The target is a putative tRNA (cytidine(34)-2'-O)-methyltransferase from Chloroflexota.

Target sequence: MFKILLYQPLIPYNTGNIIRLCSNVGATLHLIHPLGFSLEDKLLKRAGLDYIDLSIIREYSSLEEYLDENDLSRIFATTSKAKKVYSEISYKVGDTLLFGPEDLGLPEDIYKKITNSIRIPMQPNNRSLNLSNSVAIVAYEAWRQLNFRG

Starting minibinder: HLSREEEEELEREEDEVERLLELVYDYIERYDLDDEDKQELREMIKLLREMVHLLESKDFDRKEFEKVKKEFEEVRDDFRKKNPDIFEDD

Co-folded model of the target and the binder:
Amino acid sequence: MFKILLYQPLIPYNTGNIIRLCSNVGATLHLIHPLGFSLEDKLLKRAGLDYIDLSIIREYSSLEEYLDENDLSRIFATTSKAKKVYSEISYKVGDTLLFGPEDLGLPEDIYKKITNSIRIPMQPNNRSLNLSNSVAIVAYEAWRQLNFRG
Amino acid sequence: HLSREEEEELEREEDEVERLLELVYDYIERYDLDDEDKQELREMIKLLREMVHLLESKDFDRKEFEKVKKEFEEVRDDFRKKNPDIFEDD
Repeated sequence: MFKILLYQPLIPYNTGNIIRLCSNVGATLHLIHPLGFSLEDKLLKRAGLDYIDLSIIREYSSLEEYLDENDLSRIFATTSKAKKVYSEISYKVGDTLLFGPEDLGLPEDIYKKITNSIRIPMQPNNRSLNLSNSVAIVAYEAWRQLNFRG
Repeated sequence: HLSREEEEELEREEDEVERLLELVYDYIERYDLDDEDKQELREMIKLLREMVHLLESKDFDRKEFEKVKKEFEEVRDDFRKKNPDIFEDD
């Protein structure tokens, strides 16, 4: 089981899609506050999540709180500036896949705390990928490496 | 307590605020904006969410709602000066 960690996500539609993704791949979802929405938000429900098992969701006030329970060396921050492509990592059960907010990406002070980073390759001169698509790409590669185990 | 007519008006106001939220979310996803513009969009989200919260409260506070609405409009107007085709009807 790997973990999806979202740093201060803004847009309820993206997180709603990611909740469904996490359920489908057997990952837990971890949210670092502040969020740009409430988990009770009507717009989250419009993302088609009128049936959600919220037991897969954990919330944190800070990255430091997350680190109290999780191994920093097994957190992989997704950034366009990383040297390693996401598929070049050997993923393990318990790994954390970290993603920044939709607009500004991960703040520099968060980058400085995370030792491992990964990149999703894109053709030049293109806009950044939607957050939920980015999560799906990396999560399914990690799950593929784990032989799609339950 | 609210009359039926007052409840229907608050529902229309909430629908409009939610529509504005969707527009702001879409602009974040669609436009490659500079950091100052992105911070203004973040402020709009904060203010619009507060407006939704007030509209959904049992004891709706019209005075506070109008105060937050004015703050939103000021941020939106500043954003529009730099991005005149956003929030504009044709």

Every structure and effect on binding here is computed from a model of the interface, not measured.

## Step 1: positions 42 and 56

The binder's Arg42 packs against the target's Leu10 and Leu104 and salt-bridges its Asp103, while the binder's Glu56 grazes target Lys42. Does binding survive Arg42→Tyr and Glu56→Phe intact?

Result: No, it is predicted to weaken. Tyr42 packs without a salt bridge, and Phe56 finds no steady partner. The binder shifts, pulling its Tyr25, Ile28 and Glu29 off target Ile11, which may explain the loss. The starting design remains the baseline.

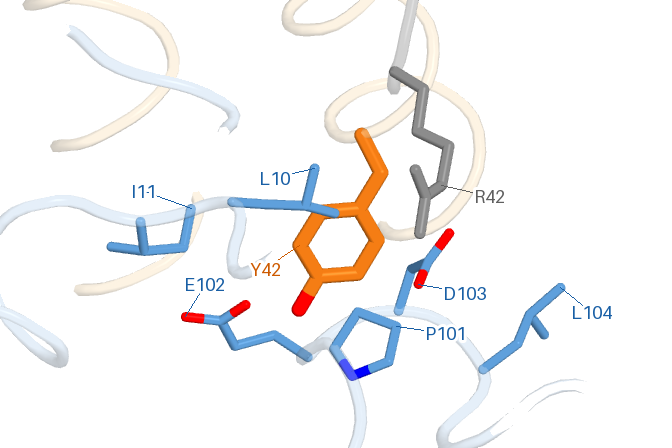
Arg42→Tyr near target Leu10 and Asp103, with the old side chain gray, the new one orange and target residues blue. Dashes in these pictures mark polar contacts in a single prediction; a bond that most other predictions lack is treated as absent in the text.

## Step 2: position 49

The binder's Arg49 lies against target Gly36 and Phe37. Would Arg49→Asn change binding?

Result: Yes, predicted binding is stronger, and the swap enters the baseline. Asn49 hydrogen-bonds to the backbone of Gly36, and binder Ile45 settles against that glycine. A short amide seems well suited to this exposed loop backbone.

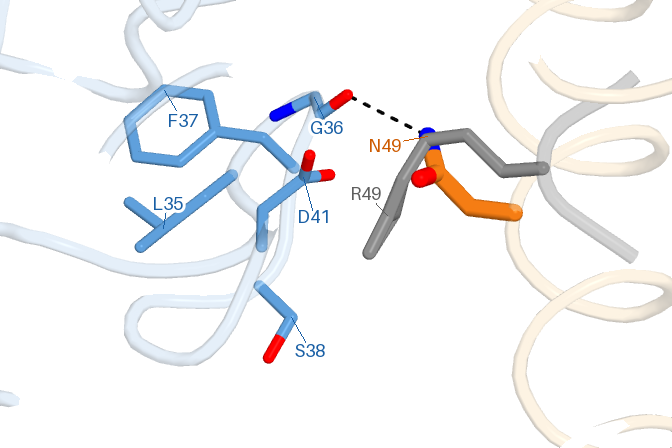
Arg49→Asn beside target Gly36 and Phe37.

## Step 3: positions 18 and 31

The binder's Glu18 salt-bridges target Lys42, and its Tyr31 makes a backbone hydrogen bond with target Arg127. Do Glu18→Arg and Tyr31→Lys increase binding, decrease it or leave it unchanged?

Result: Predicted binding decreases, so the baseline stays. Arg18 pairs with target Asp41 instead, and Lys31 only brushes Arg127. Both swaps put positive charge near basic target residues, so either could be responsible.

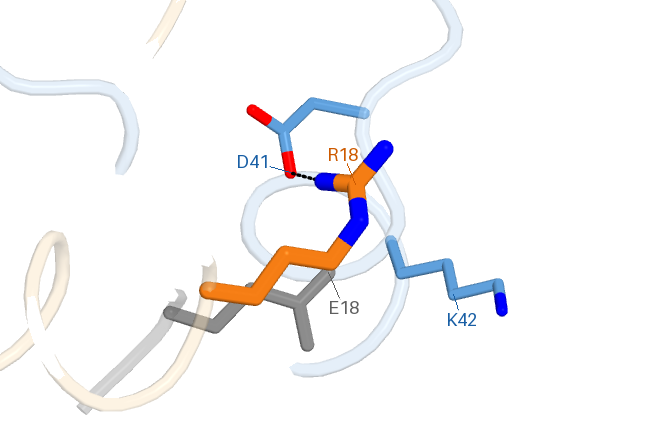
Glu18→Arg near target Asp41 and Lys42.

## Step 4: positions 35 and 39

The binder's Asp35 and Gln39 hardly reach target Leu104. Would Asp35→Tyr and Gln39→Met tighten or loosen the grip?

Result: Tighten it, the model predicts, and both carry forward. Tyr35 rests on Leu104, while Met39 only skims it. Covering a leucine with an aromatic ring is a plausible gain, though neither swap is tested alone.

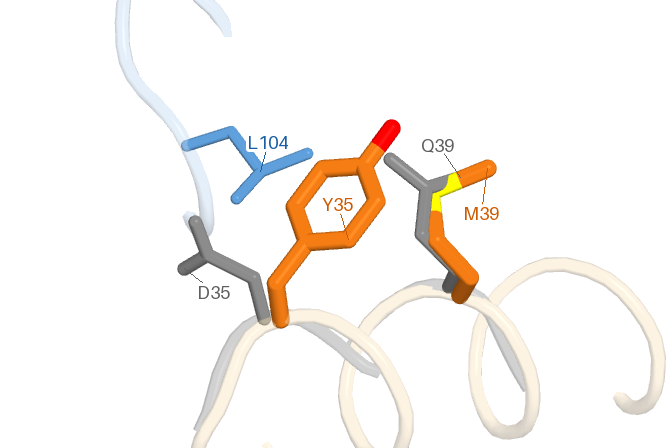
Asp35→Tyr and Gln39→Met beside target Leu104.

## Step 5: positions 21 and 22

The binder's Leu21 now has no steady contact, and its Glu22 touches target Leu43 and salt-bridges target Arg46. Does binding hold up under Leu21→Gln and Glu22→Leu?

Result: Yes, and it is predicted to improve, so both join the baseline. Gln21 grazes Leu43, and Leu22 nestles against target Tyr13 and Leu43. Binder Glu18 takes over the bridge to Arg46, so the design apparently gains hydrophobic contact while keeping a charge pair.

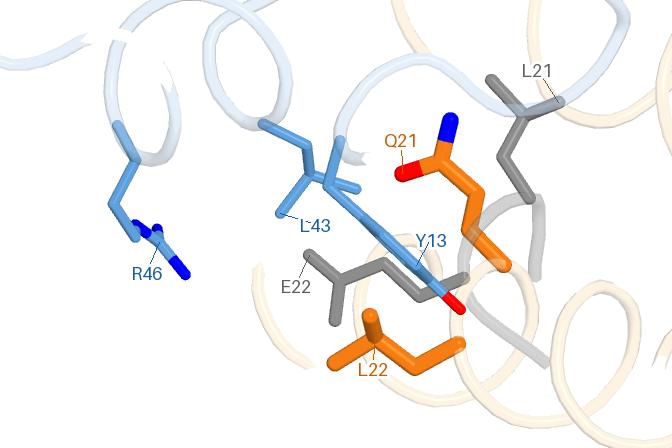
Leu21→Gln and Glu22→Leu near target Tyr13, Leu43 and Arg46.

## Step 6: positions 30 and 42

The binder's Arg30 makes a backbone hydrogen bond with target Arg127, and its Arg42 holds target Leu10 and Asp103. Would Arg30→Trp and Arg42→His alter binding?

Result: Yes, predicted binding is far weaker, and both are dropped. Trp30 scarcely meets Arg127, and His42 offers Asp103 a hydrogen bond in place of a salt bridge. Either loss could contribute.

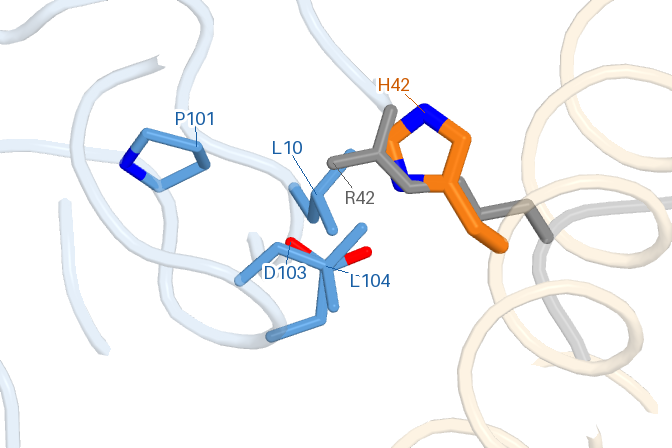
Arg42→His near target Leu10 and Asp103.

## Step 7: position 22

The binder's Leu22 sits against target Tyr13 and Leu43. Does the reversal Leu22→Glu raise binding, lower it or leave it unchanged?

Result: It lowers predicted binding, so leucine stays. Glu22 hydrogen-bonds to Tyr13 and salt-bridges target Arg46, yet hydrophobic packing seems worth more here. This isolates leucine as a contributor to the gain in step 5.

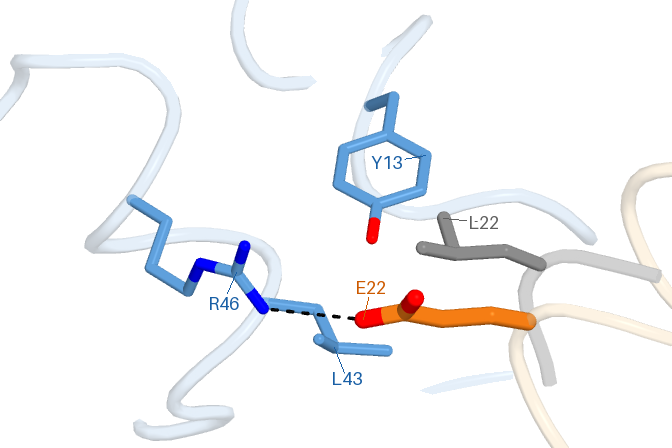
Leu22→Glu among target Tyr13, Leu43 and Arg46.

## Step 8: positions 25 and 45

The binder's Tyr25 covers target Ile11, Pro12 and Tyr13, while its Ile45 brushes target Gly36. Would Tyr25→Trp and Ile45→Tyr strengthen or loosen the hold?

Result: Loosen it greatly, by prediction, and neither is kept. Trp25 loses Pro12, Tyr45 makes only glancing contacts, and binder Leu22 and Ile28 leave target Leu43 and Ile11 respectively. The added bulk may prop the surfaces apart.

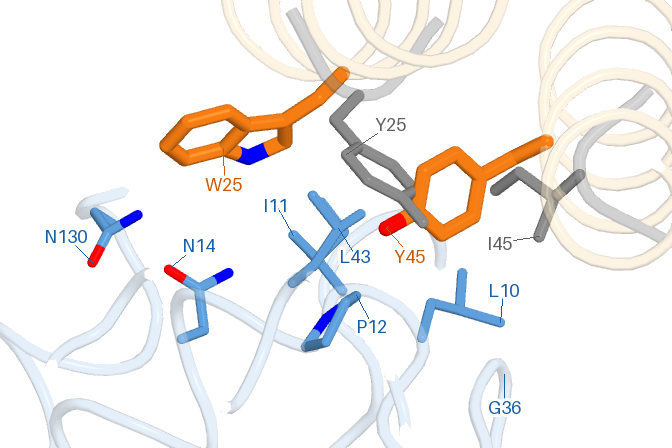
Tyr25→Trp and Ile45→Tyr near target Ile11, Pro12 and Gly36.

## Step 9: positions 38 and 42

The binder's Lys38 hydrogen-bonds to the backbone of target Asp103 and leans on target Leu104, while its Arg42 salt-bridges Asp103. Does binding survive Lys38→Arg and Arg42→Ala?

Result: No, it is predicted to weaken sharply, and the baseline stands. Arg38 reproduces the lysine's contacts, but Ala42 loses both the bridge and the packing on target Leu10, making it the likelier cause.

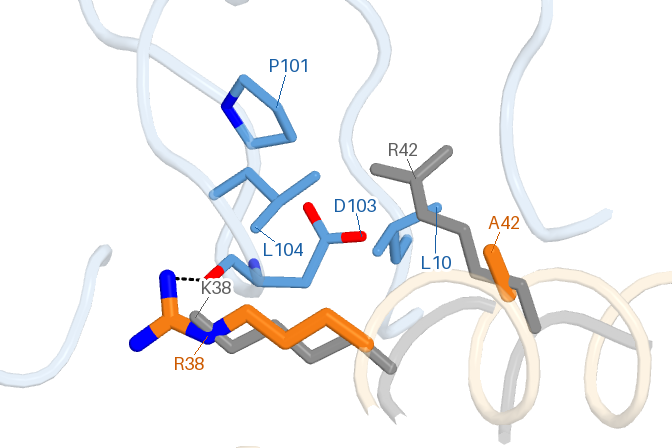
Lys38→Arg and Arg42→Ala near target Leu10, Asp103 and Leu104.

## Step 10: position 28

The binder's Ile28 fits against target Ile11, Glu102 and Asp103. Would the binder hold any differently with Ile28→Gln?

Result: Yes, far more weakly in the model, so Ile28 stays. Gln28 gains a hydrogen bond to the Glu102 backbone, but both it and binder Glu29 lose Ile11. The polar bond apparently cannot replace that nonpolar contact.

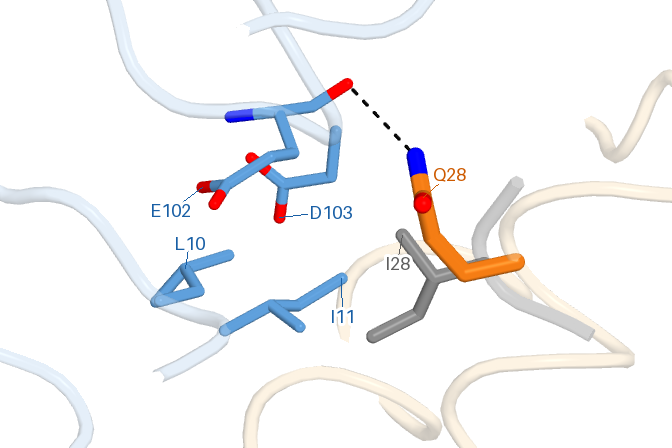
Ile28→Gln near target Ile11, Glu102 and Asp103.

## Step 11: position 22

The binder's Leu22 spans target Tyr13 and Leu43. Is binding increased, decreased or unchanged by Leu22→Ala?

Result: Decreased, the model predicts, and the swap is discarded. Ala22 makes no lasting contact, and binder Glu18 loses target Leu43 and Arg46. Being nonpolar seems insufficient without leucine's reach.

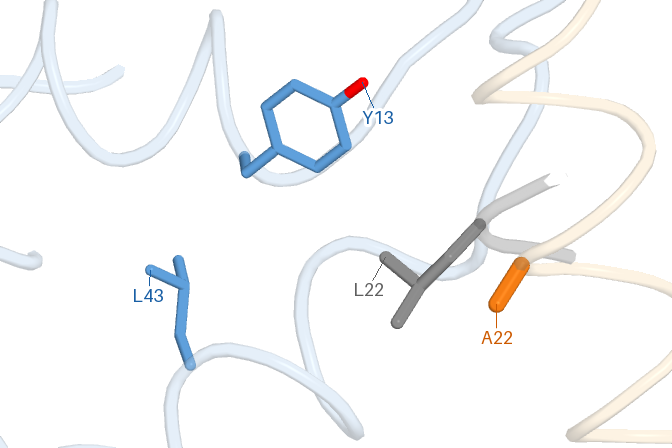
Leu22→Ala near target Tyr13 and Leu43.

## Step 12: positions 18 and 29

The binder's Glu18 touches target Leu43 and salt-bridges target Arg46. Its Glu29 packs against target Ile11 and hydrogen-bonds to target Asn14 and Asn130. Would Glu18→Trp and Glu29→Asn tighten or loosen the grip?

Result: The predicted grip loosens greatly, so both glutamates stay. Trp18 keeps only Leu43, and Asn29 has just a backbone hydrogen bond with target Arg127. The lost polar links probably matter, though their shares cannot be separated.

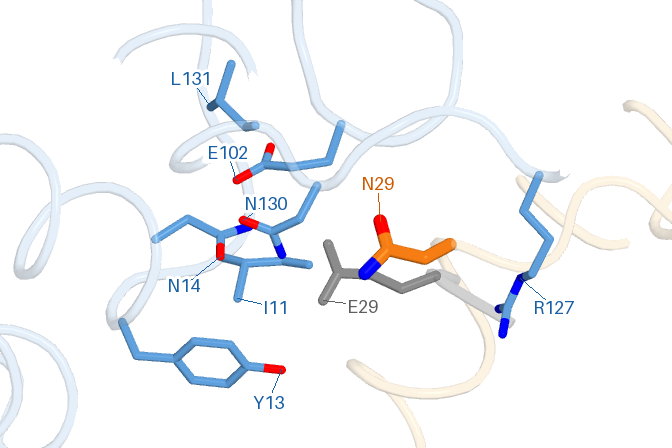
Glu29→Asn near target Ile11, Asn14, Arg127 and Asn130.

## Step 13: positions 22 and 28

The binder's Leu22 meets target Tyr13 and Leu43, and its Ile28 meets target Ile11, Glu102 and Asp103. Does binding come through Leu22→His and Ile28→Val intact?

Result: No, it is expected to weaken, and neither carries forward. His22 merely grazes Leu43, and the shorter Val28 retains only Ile11. Both sites appear less well filled.

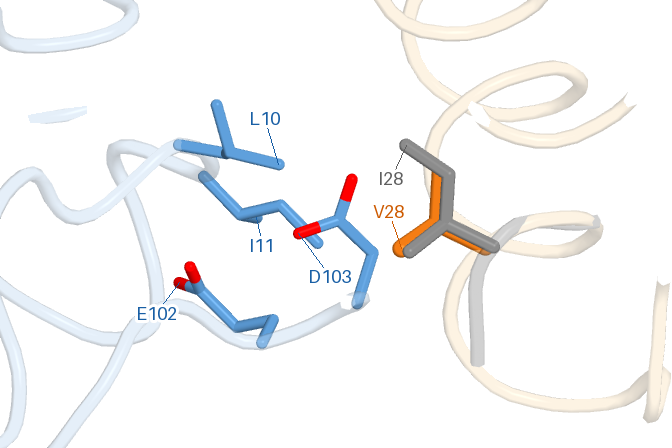
Ile28→Val near target Ile11, Glu102 and Asp103.

## Step 14: positions 25 and 29

The binder's Tyr25 and Glu29 share target Ile11, with Glu29 also bonding to target Asn14 and Asn130. Would Tyr25→Arg and Glu29→Lys make any difference?

Result: Yes, predicted binding is far weaker, and the baseline holds. The model cannot place the binder reliably, so contacts offer no explanation. Losing the ring, reversing the charge or both may be responsible.

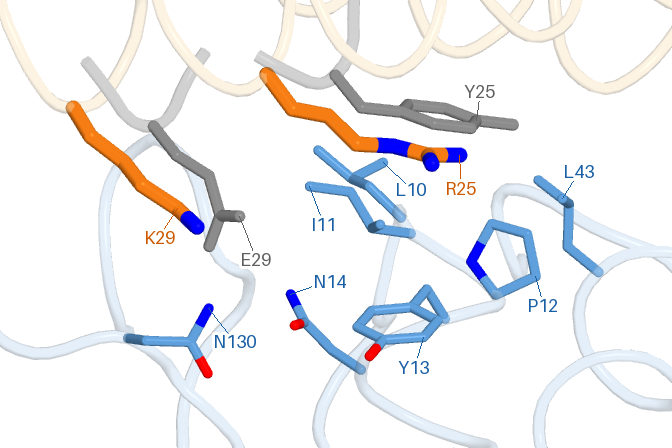
Tyr25→Arg and Glu29→Lys near target Ile11, Pro12, Asn14 and Asn130.

## Step 15: positions 21 and 77

The binder's Gln21 skims target Leu43, and its Asp77 has no steady target contact. Does binding rise, fall or stay level with Gln21→Leu and Asp77→Ala?

Result: Predicted binding falls, and both are dropped. Neither position changes its contacts, though binder Glu18 slips off Leu43. The contacts do little to explain this result.

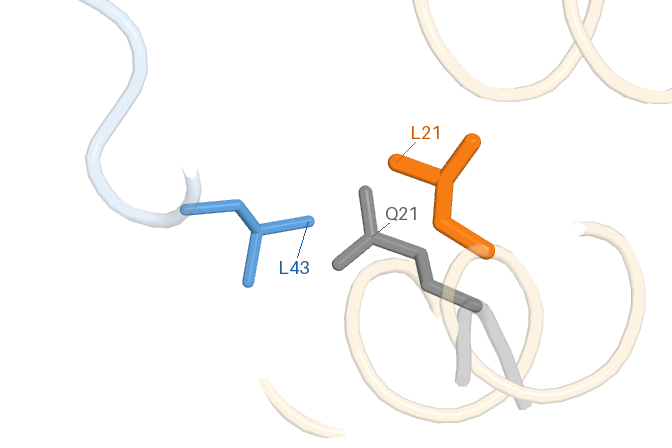
Gln21→Leu beside target Leu43.

## Step 16: position 28

The binder's Ile28 lies between target Ile11, Glu102 and Asp103. Would Ile28→Trp firm up or loosen the grip?

Result: Loosen it greatly, by prediction, so isoleucine remains. No dependable binding arrangement emerges. Tryptophan may simply be too large for this space.

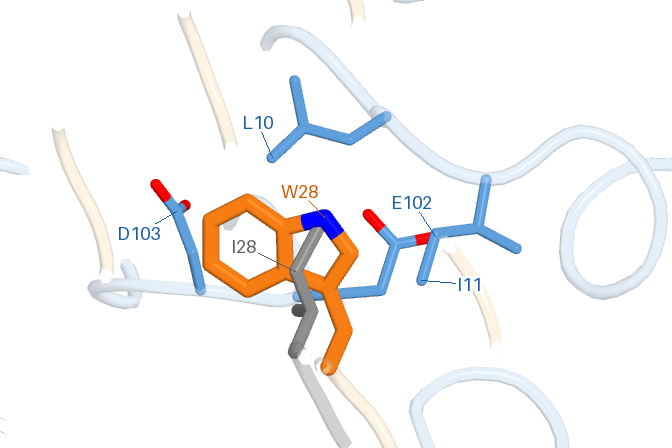
Ile28→Trp near target Ile11, Glu102 and Asp103.

## Step 17: position 38

The binder's Lys38 rests on target Asp103 and Leu104 and hydrogen-bonds to the Asp103 backbone. Does binding survive Lys38→Gln intact?

Result: Yes, predicted binding is about the same, and the baseline keeps lysine. Gln38 preserves the packing without the hydrogen bond, suggesting that neither this bond nor the charge is essential.

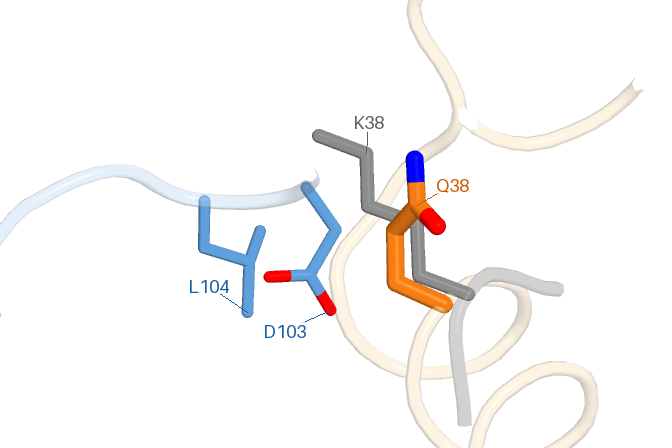
Lys38→Gln beside target Asp103 and Leu104.

## Step 18: position 42

The binder's Arg42 touches target Leu10 and salt-bridges target Asp103. Would Arg42→Lys bind any differently?

Result: Yes, more weakly in the model, so arginine stays. Lys42 in the binder keeps Leu10 but loses the bridge, as every replacement here does. Arginine's reach and broad guanidinium group probably matter beyond charge alone.

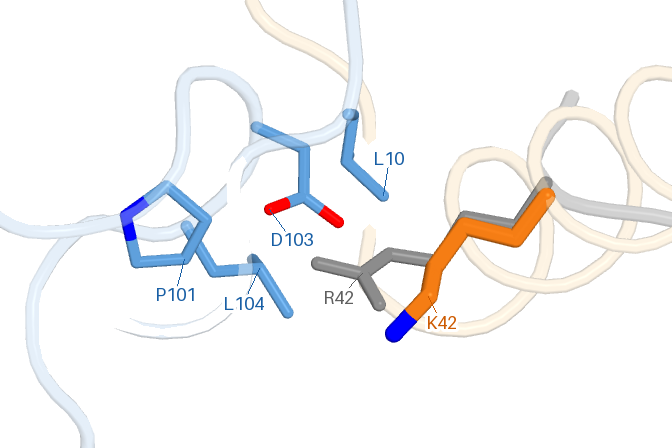
Arg42→Lys near target Leu10 and Asp103.

## Step 19: positions 18 and 41

The binder's Glu18 contacts target Leu43 and Arg46, while its Leu41 has no steady target partner. Do Glu18→Asp and Leu41→Asn increase, decrease or preserve binding?

Result: Predicted binding is essentially unchanged, and the baseline stays. Asp18 salt-bridges target Lys42 instead of Arg46, and Asn41 remains out of contact. Either basic partner seems able to serve.

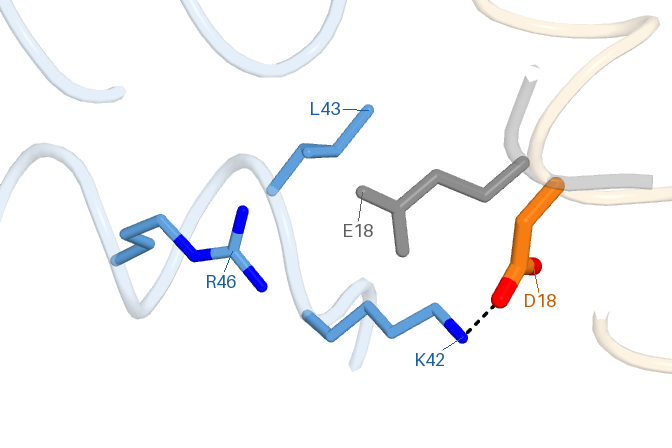
Glu18→Asp near target Lys42, Leu43 and Arg46.

## What the target wants

The best design is the baseline from step 5, carrying Leu21→Gln, Glu22→Leu, Asp35→Tyr, Gln39→Met and Arg49→Asn. It is predicted to bind far better than the start, with a confidently modelled interface.

Final sequence: HLSREEEEELEREEDEVERLQLLVYDYIERYDLDYEDKMELREMIKLLNEMVHLLESKDFDRKEFEKVKKEFEEVRDDFRKKNPDIFEDD

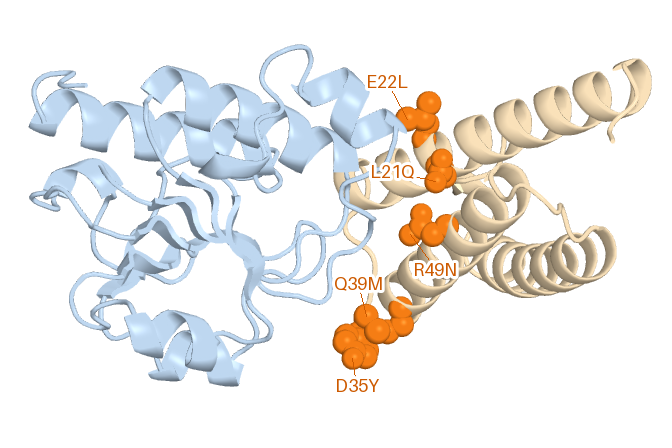
The final complex, with the target pale blue, the binder pale orange and side chains that differ from the start as orange spheres.

On the binder's first helix, the predictions favor well-fitted hydrophobic side chains: Leu22 against target Tyr13 and Leu43, and Ile28 against target Ile11. They also favor keeping Tyr25 over target Ile11 and Pro12, Glu29 by target Asn14 and Asn130, and an acid at 18 near target Lys42 or Arg46, though these are tested only in paired swaps.

On the second helix, they favor Arg42 bridging to target Asp103, Asn49 bonding to the backbone of target Gly36, and probably Tyr35 covering target Leu104. Binder position 38 tolerates glutamine.

The predictions argue against shrinking Leu22, adding bulk at 28, replacing Arg42, or trading the packing at 22 or 28 for polar bonds.